# Nanobody substitutions against a minor tail protein

The target is a minor tail protein, with this sequence: MMNEFVWKLEVEYPEGPNYAPPNWEPDDEYIDRFGTDQFWWPTVRRCYLSRSAAVNRANLLESYGARVRLFRSQPLTFEERNFQHTYPPLRSLPGGAE

The starting nanobody, numbered sequentially along its chain: QVQLVESGGGLVQAGGSLRLSCAVSGRTSDLYFVGWFRQAPGKEREFVAGIMVAPGNTYVADSAKGRFTISRDNAKNSVYLQMDSLKPEDTALYYCAAIDADGYPGPNSAESYDYWGQGTQVTVSS

Every structure and outcome here is predicted by computation, and no binding was measured.

## S29D, P55A and A101N

These substitutions fall in CDR1, CDR2 and CDR3, respectively. The starting nanobody cannot be placed reliably, so the old residues have no known partners. Once they are introduced, the predicted interaction strengthens greatly, making this variant the current lead.

A55 rests against target Y13 and W41, N101 grazes target T43 through R46, and D29 makes no consistent contact. Alanine may suit those aromatic rings better than rigid proline, although credit cannot be divided here.

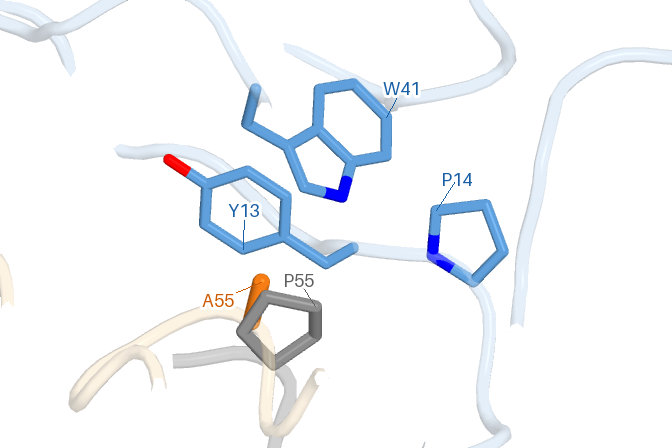
P55A beside target Y13, P14 and W41, with the old side chain gray, the new one orange and target residues blue. Only one of the repeated predictions is pictured each time, with dashes for its possible hydrogen bonds; only those that persist from model to model count as bonds in the text.

## Y32L, Y104F and P105H

In CDR1, Y32 lies against target W40 and T43 and hydrogen-bonds to W40 and the W41 backbone. In CDR3, Y104 brushes target R33, and P105 brushes R33 and F34. Together, the substitutions destabilize the modelled complex.

F104 sits closer against R33 and H105 only skims it, while L32 keeps just T43. Leucine's side chain cannot hydrogen-bond, which plausibly explains the decline.

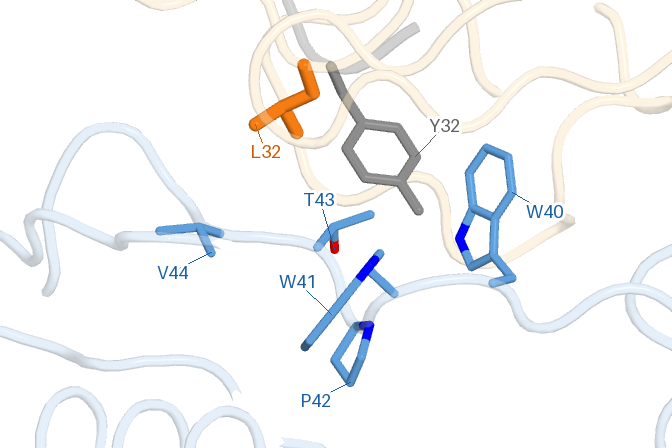
Y32L with target W40, W41, P42, T43 and V44.

## F33I, A55L and Y59N

F33 in CDR1 contacts target W40, and A55 meets Y13 and W41. Y59 in CDR2 leans on target Q38 and W40 and hydrogen-bonds to the F39 backbone. With these substitutions, the predicted association deteriorates sharply.

No dependable binding mode remains. Removing two aromatic neighbors of W40 could be responsible, as could crowding at binder position 55.

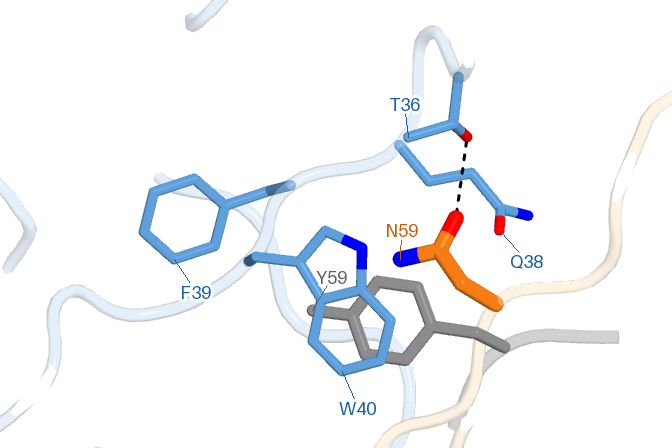
Y59N with target T36, Q38, F39 and W40.

## N57H, Y59M and N101D

N57 in CDR2 hydrogen-bonds to target W41 and the Y19 backbone. Y59 engages target Q38 through W40, and N101 grazes T43 through R46. This variant is predicted to bind much less strongly than the current lead.

Its placement becomes uncertain. Histidine may not reproduce asparagine's bonding geometry, and methionine lacks tyrosine's ring and hydroxyl. Any attraction between D101 and the nearby target arginines appears insufficient to compensate.

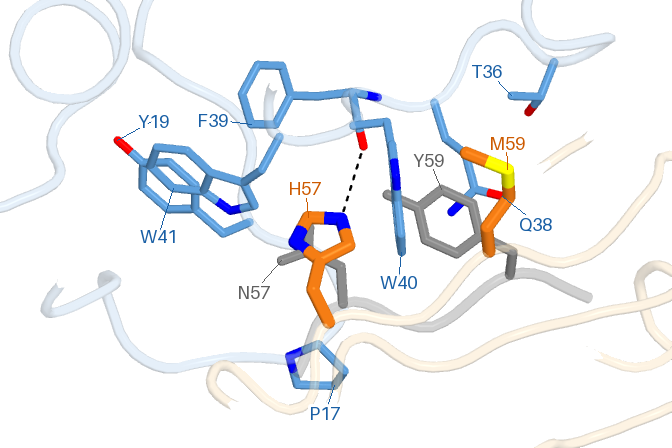
N57H and Y59M with target P17, Y19, T36 and Q38 through W41.

## A54I and G56S

In CDR2, A54 touches target Y13, and G56 has a glancing contact with P17. Versus the current lead, this variant is probably the weaker binder.

I54 still meets Y13, and S56 adds a hydrogen bond to the target G16 backbone, so the contacts do not explain the decline. Perhaps the loop needs a backbone conformation that glycine adopts more easily.

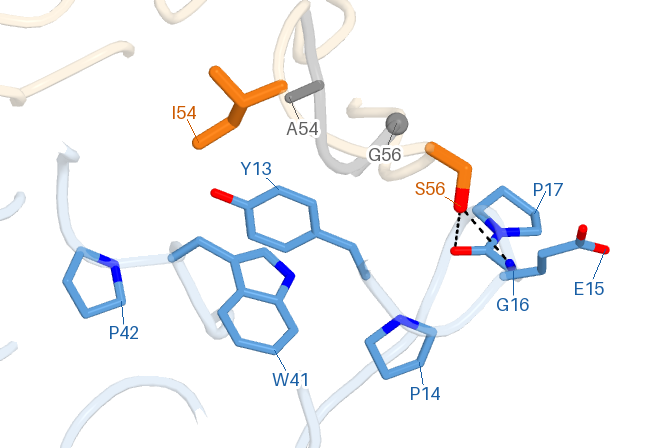
G56S and A54I with target Y13 through P17, W41 and P42.

## G56L, P105W and P107L

G56 skims target P17. In CDR3, P105 skims target R33 and F34, and P107 rests on W40. Under these substitutions, predicted binding is far worse.

L56 reaches target E15 and G16, W105 only grazes F34, and L107 retains W40. However, binder M52 loses W40, and binder T58 loses its backbone hydrogen bond to Q38. The added bulk may displace CDR2, costing contacts at positions that were never changed.

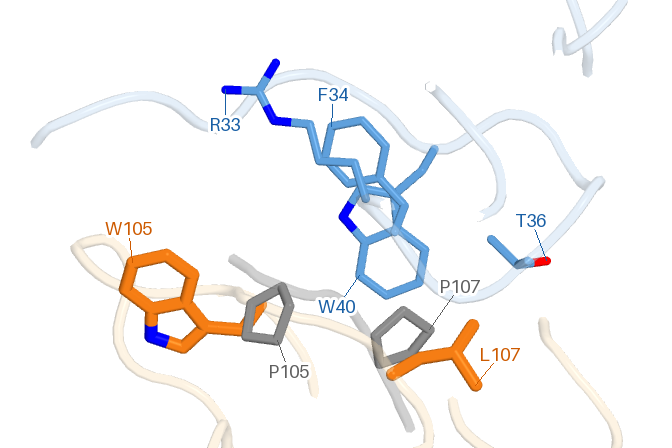
P105W and P107L with target R33, F34, T36 and W40.

## D30N, N57P and Y104G

D30 in CDR1 forms a salt bridge with target R46, N57 hydrogen-bonds to Y19 and W41, and Y104 brushes R33. Once all three are replaced, the modelled interaction weakens greatly.

The nanobody shifts. N30 keeps a hydrogen bond to R46, P57 lies against Y13 and W41, and G104 has no lasting contact. Binder M52 leaves W40, T58 loses its backbone bond with P17, and R27 moves away from the like-charged R46. Losing the salt bridge and N57's bonds likely removes anchors that orient the binder.

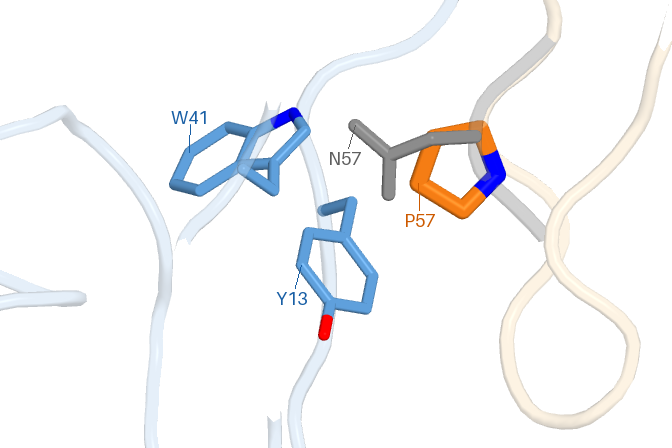
N57P with target Y13 and W41, the old binder superimposed on the new pose.

## A55P and Y104F

A55, which contacts target Y13 and W41, returns to proline, while Y104, lightly touching R33, loses its hydroxyl. The pair severely destabilizes the predicted complex.

The binder no longer settles into a reliable position. Because an earlier variant containing F104 did settle, suspicion falls on proline, which restricts the backbone and may distort CDR2.

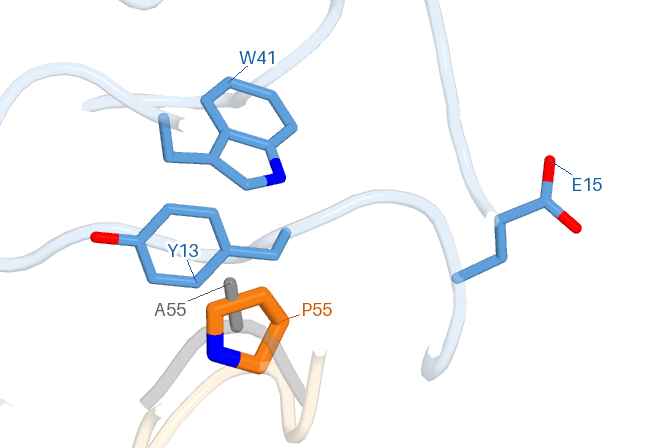
A55P with target Y13, E15 and W41.

## A55P, Y104G and P107I

A55 sits against target Y13 and W41, Y104 grazes R33, and P107 contacts W40. With these substitutions, the computed association deteriorates markedly.

Again there is no trustworthy arrangement. Every design containing P55 shares this problem, including the starting one, so the result says little about G104 or I107.

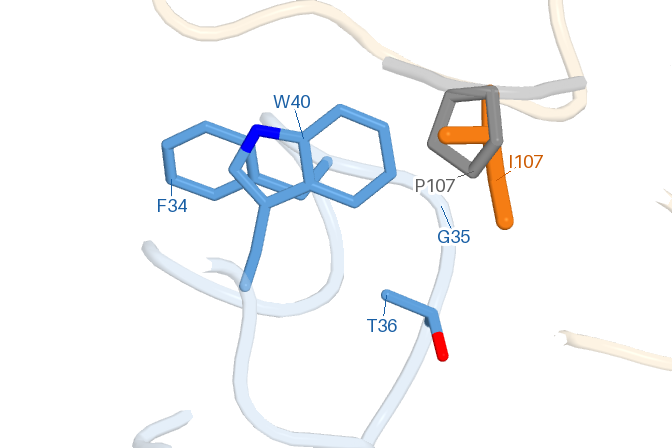
P107I with target F34, G35, T36 and W40.

## Y32H, A54I and P107I

Y32 engages target W40, W41 and T43, A54 touches Y13, and P107 rests on W40. This variant is predicted to bind more strongly than the current lead, and it replaces that design.

H32 gives up W40 but keeps T43 and the W41 backbone bond, and now lies against W41. I54 retains Y13. I107 contacts target G35, T36 and W40 and forms a backbone-to-backbone hydrogen bond with F34, plausibly because replacing proline frees a backbone NH. Binder N101 also settles against V44. Both A54I and P107I appeared in poorer variants, so the accompanying substitutions matter.

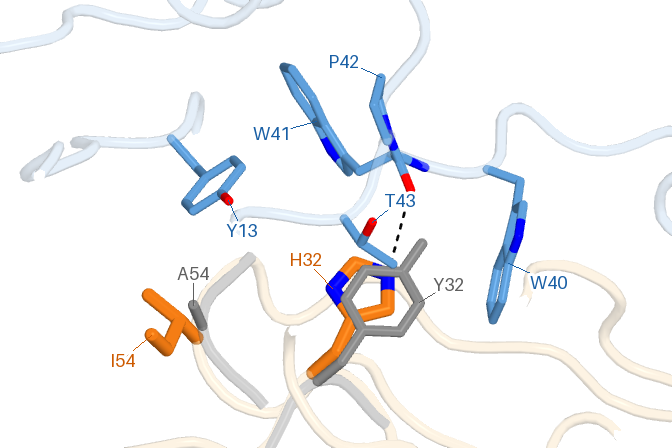
Y32H and A54I with target Y13 and W40 through T43.

## I54F and E111S

I54 contacts target Y13, while E111 in CDR3 has no regular partner. Versus the current lead, this variant is probably the stronger binder, and both substitutions carry forward.

F54 stays on Y13, S111 remains unengaged, and binder N101 gains a hydrogen bond to the target V44 backbone. Aromatic contact with Y13 could help, as could removing negative charge near an acid-rich target. The two effects cannot be separated.

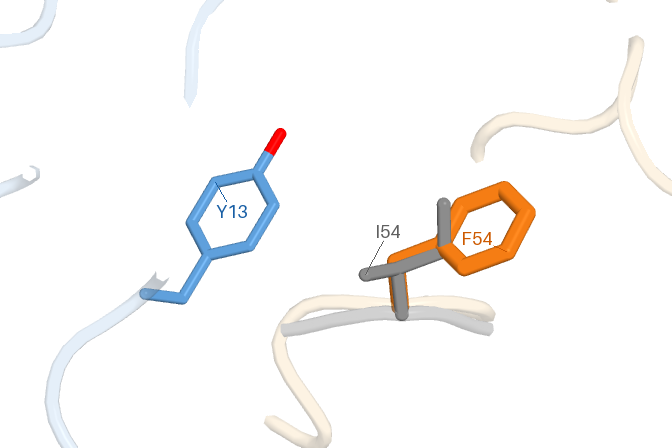
I54F with target Y13.

## F54S, A55H and N101Y

F54 and A55 both touch target Y13, and A55 also meets W41. N101 now hydrogen-bonds to target T43 and V44 and rests against V44. Under these substitutions, modelled binding is much worse.

No reliable placement survives. Serine offers Y13 little nonpolar surface, histidine may crowd position 55, and tyrosine may not fit where asparagine did. Any of these could be responsible.

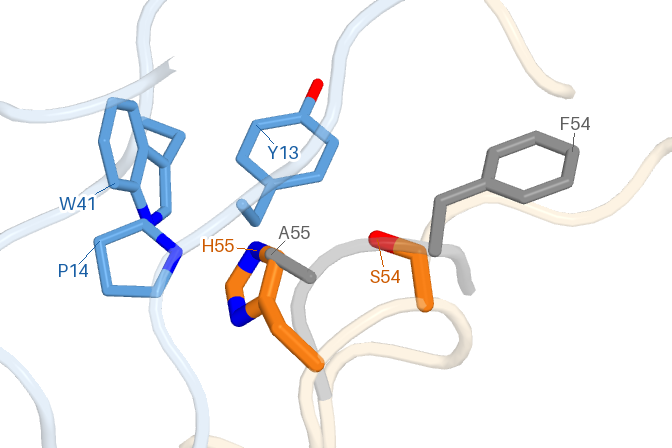
A55H and F54S with target Y13, P14 and W41.

## F33V, T58S and P105V

In the current lead, F33 and P105 both contact target W40. T58 in CDR2 rests on target P17 and uses its backbone to hydrogen-bond with P17 and Q38. Once the substitutions are introduced, the predicted interaction weakens substantially.

V33 keeps W40, V105 moves to R33, and S58 retains only the P17 backbone bond. Binder Y104 gains T43, but H32 loses W41 and Y59 loses its F39 bond. Trimming F33's ring and T58's methyl group may loosen the fit across both loops.

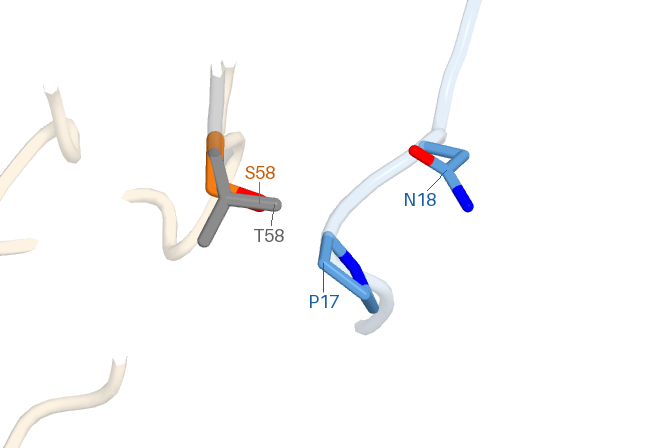
T58S with target P17 and N18.

## R27E and N108Y

R27 in CDR1 sits near the like-charged target R46, and N108 in CDR3 hydrogen-bonds to the target G35 backbone. The substitutions strongly destabilize the computed complex.

E27 only grazes R46, forming no salt bridge, and Y108 trades the hydrogen bond for contact with G35 and T36. Binder D30, D102 and Y104 gain contacts with R46, T43 and F34, respectively, but H32 loses W41 and I99 loses W40. Losses at the two tryptophans seem to outweigh those gains and any relief of repulsion.

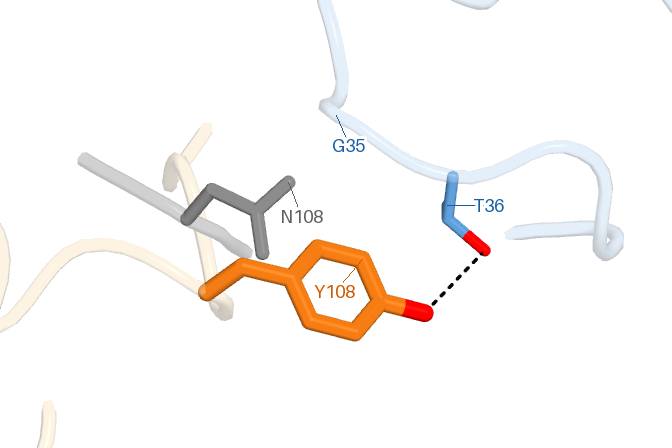
N108Y with target G35 and T36.

## F54I, S109R and D114A

F54 lies against target Y13, while S109 and D114 in CDR3 have no consistent partners. With these substitutions, the predicted association improves, and the variant becomes the current lead.

R109 hydrogen-bonds to the backbone of target D32 and R33, in a helix. I54 keeps Y13, A114 stays unengaged, and binder I107 loses T36. Arginine's long reach is a plausible source of the gain, though the more positive overall charge may contribute. Position 54 evidently need not be aromatic.

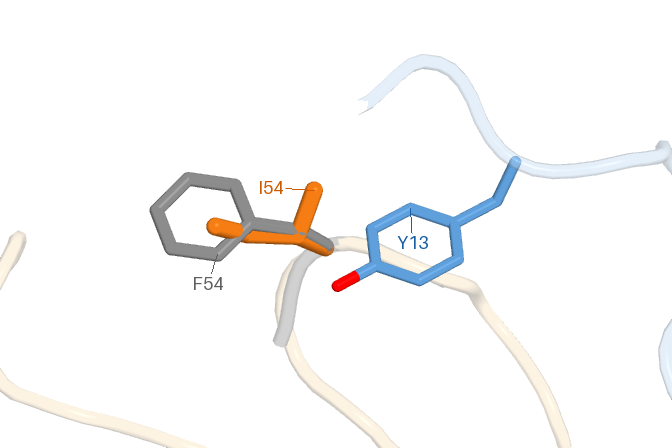
F54I with target Y13.

## G56H, N57V and D102W

G56 brushes target P17, N57 hydrogen-bonds to Y19 and W41, and D102 in CDR3 forms a salt bridge with R45. This variant is predicted to bind far less strongly than the current lead.

Its position on the target is unresolved. Valine cannot make asparagine's side-chain bonds, tryptophan cannot form the salt bridge, and histidine may strain the loop, so several causes are plausible.

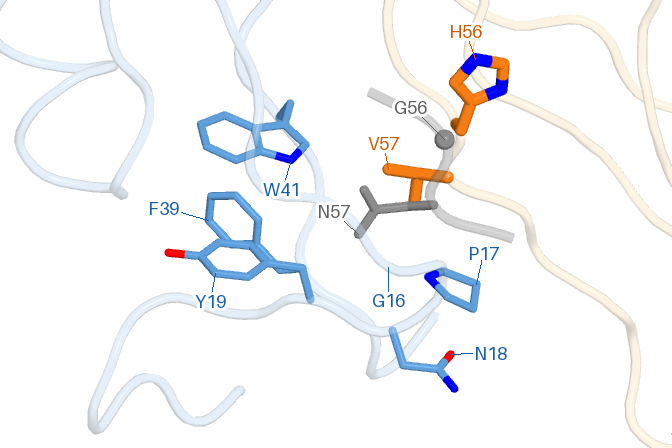
N57V and G56H with target G16 through Y19, F39 and W41.

## The final design

The best design carries S29D, Y32H, A54I, P55A, A101N, P107I, S109R, E111S and D114A. Its interface is confidently modelled, and its predicted binding is far better than that of the starting nanobody.

Final sequence: QVQLVESGGGLVQAGGSLRLSCAVSGRTDDLHFVGWFRQAPGKEREFVAGIMVIAGNTYVADSAKGRFTISRDNAKNSVYLQMDSLKPEDTALYYCAAIDNDGYPGINRASSYAYWGQGTQVTVSS

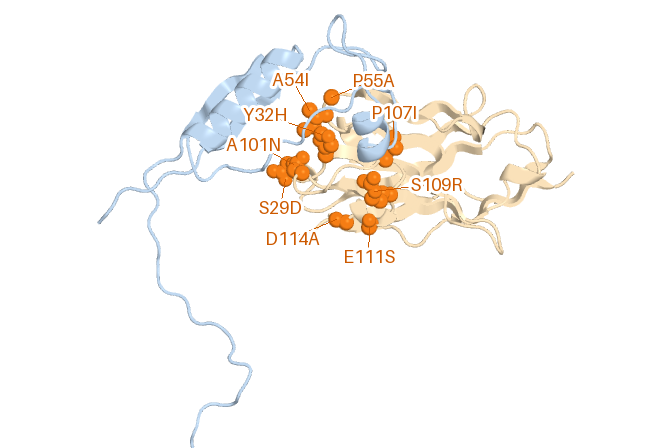
The whole final complex, with the target pale blue, the binder pale orange and side chains that differ from the start as orange spheres.

## What this target wants from a binder

The predictions favor close, largely nonpolar contact around target W40, W41 and Y13. Binder H32, F33, M52, Y59, I99, P105 and I107 surround W40, with H32 and M52 also meeting W41. Near Y13, the better designs have isoleucine or phenylalanine at binder position 54, a small alanine at 55 and glycine at 56.

Around this core, they favor hydrogen bonds to the target's backbone: binder H32 to W41, N57 to Y19, T58 to P17, Y59 to F39, N101 to V44, I107 to F34, and R109 to D32 and R33. Acidic side chains at binder positions 30 and 102 pair with target R46 and R45.

The predictions argue against proline or bulk at binder position 55, any side chain tried at 56, replacing N57 or Y59, and shrinking F33. Peripheral gains are unpromising when they cost contact with the tryptophans. Since every variant combines substitutions, these preferences remain inferences, firmest where they recur.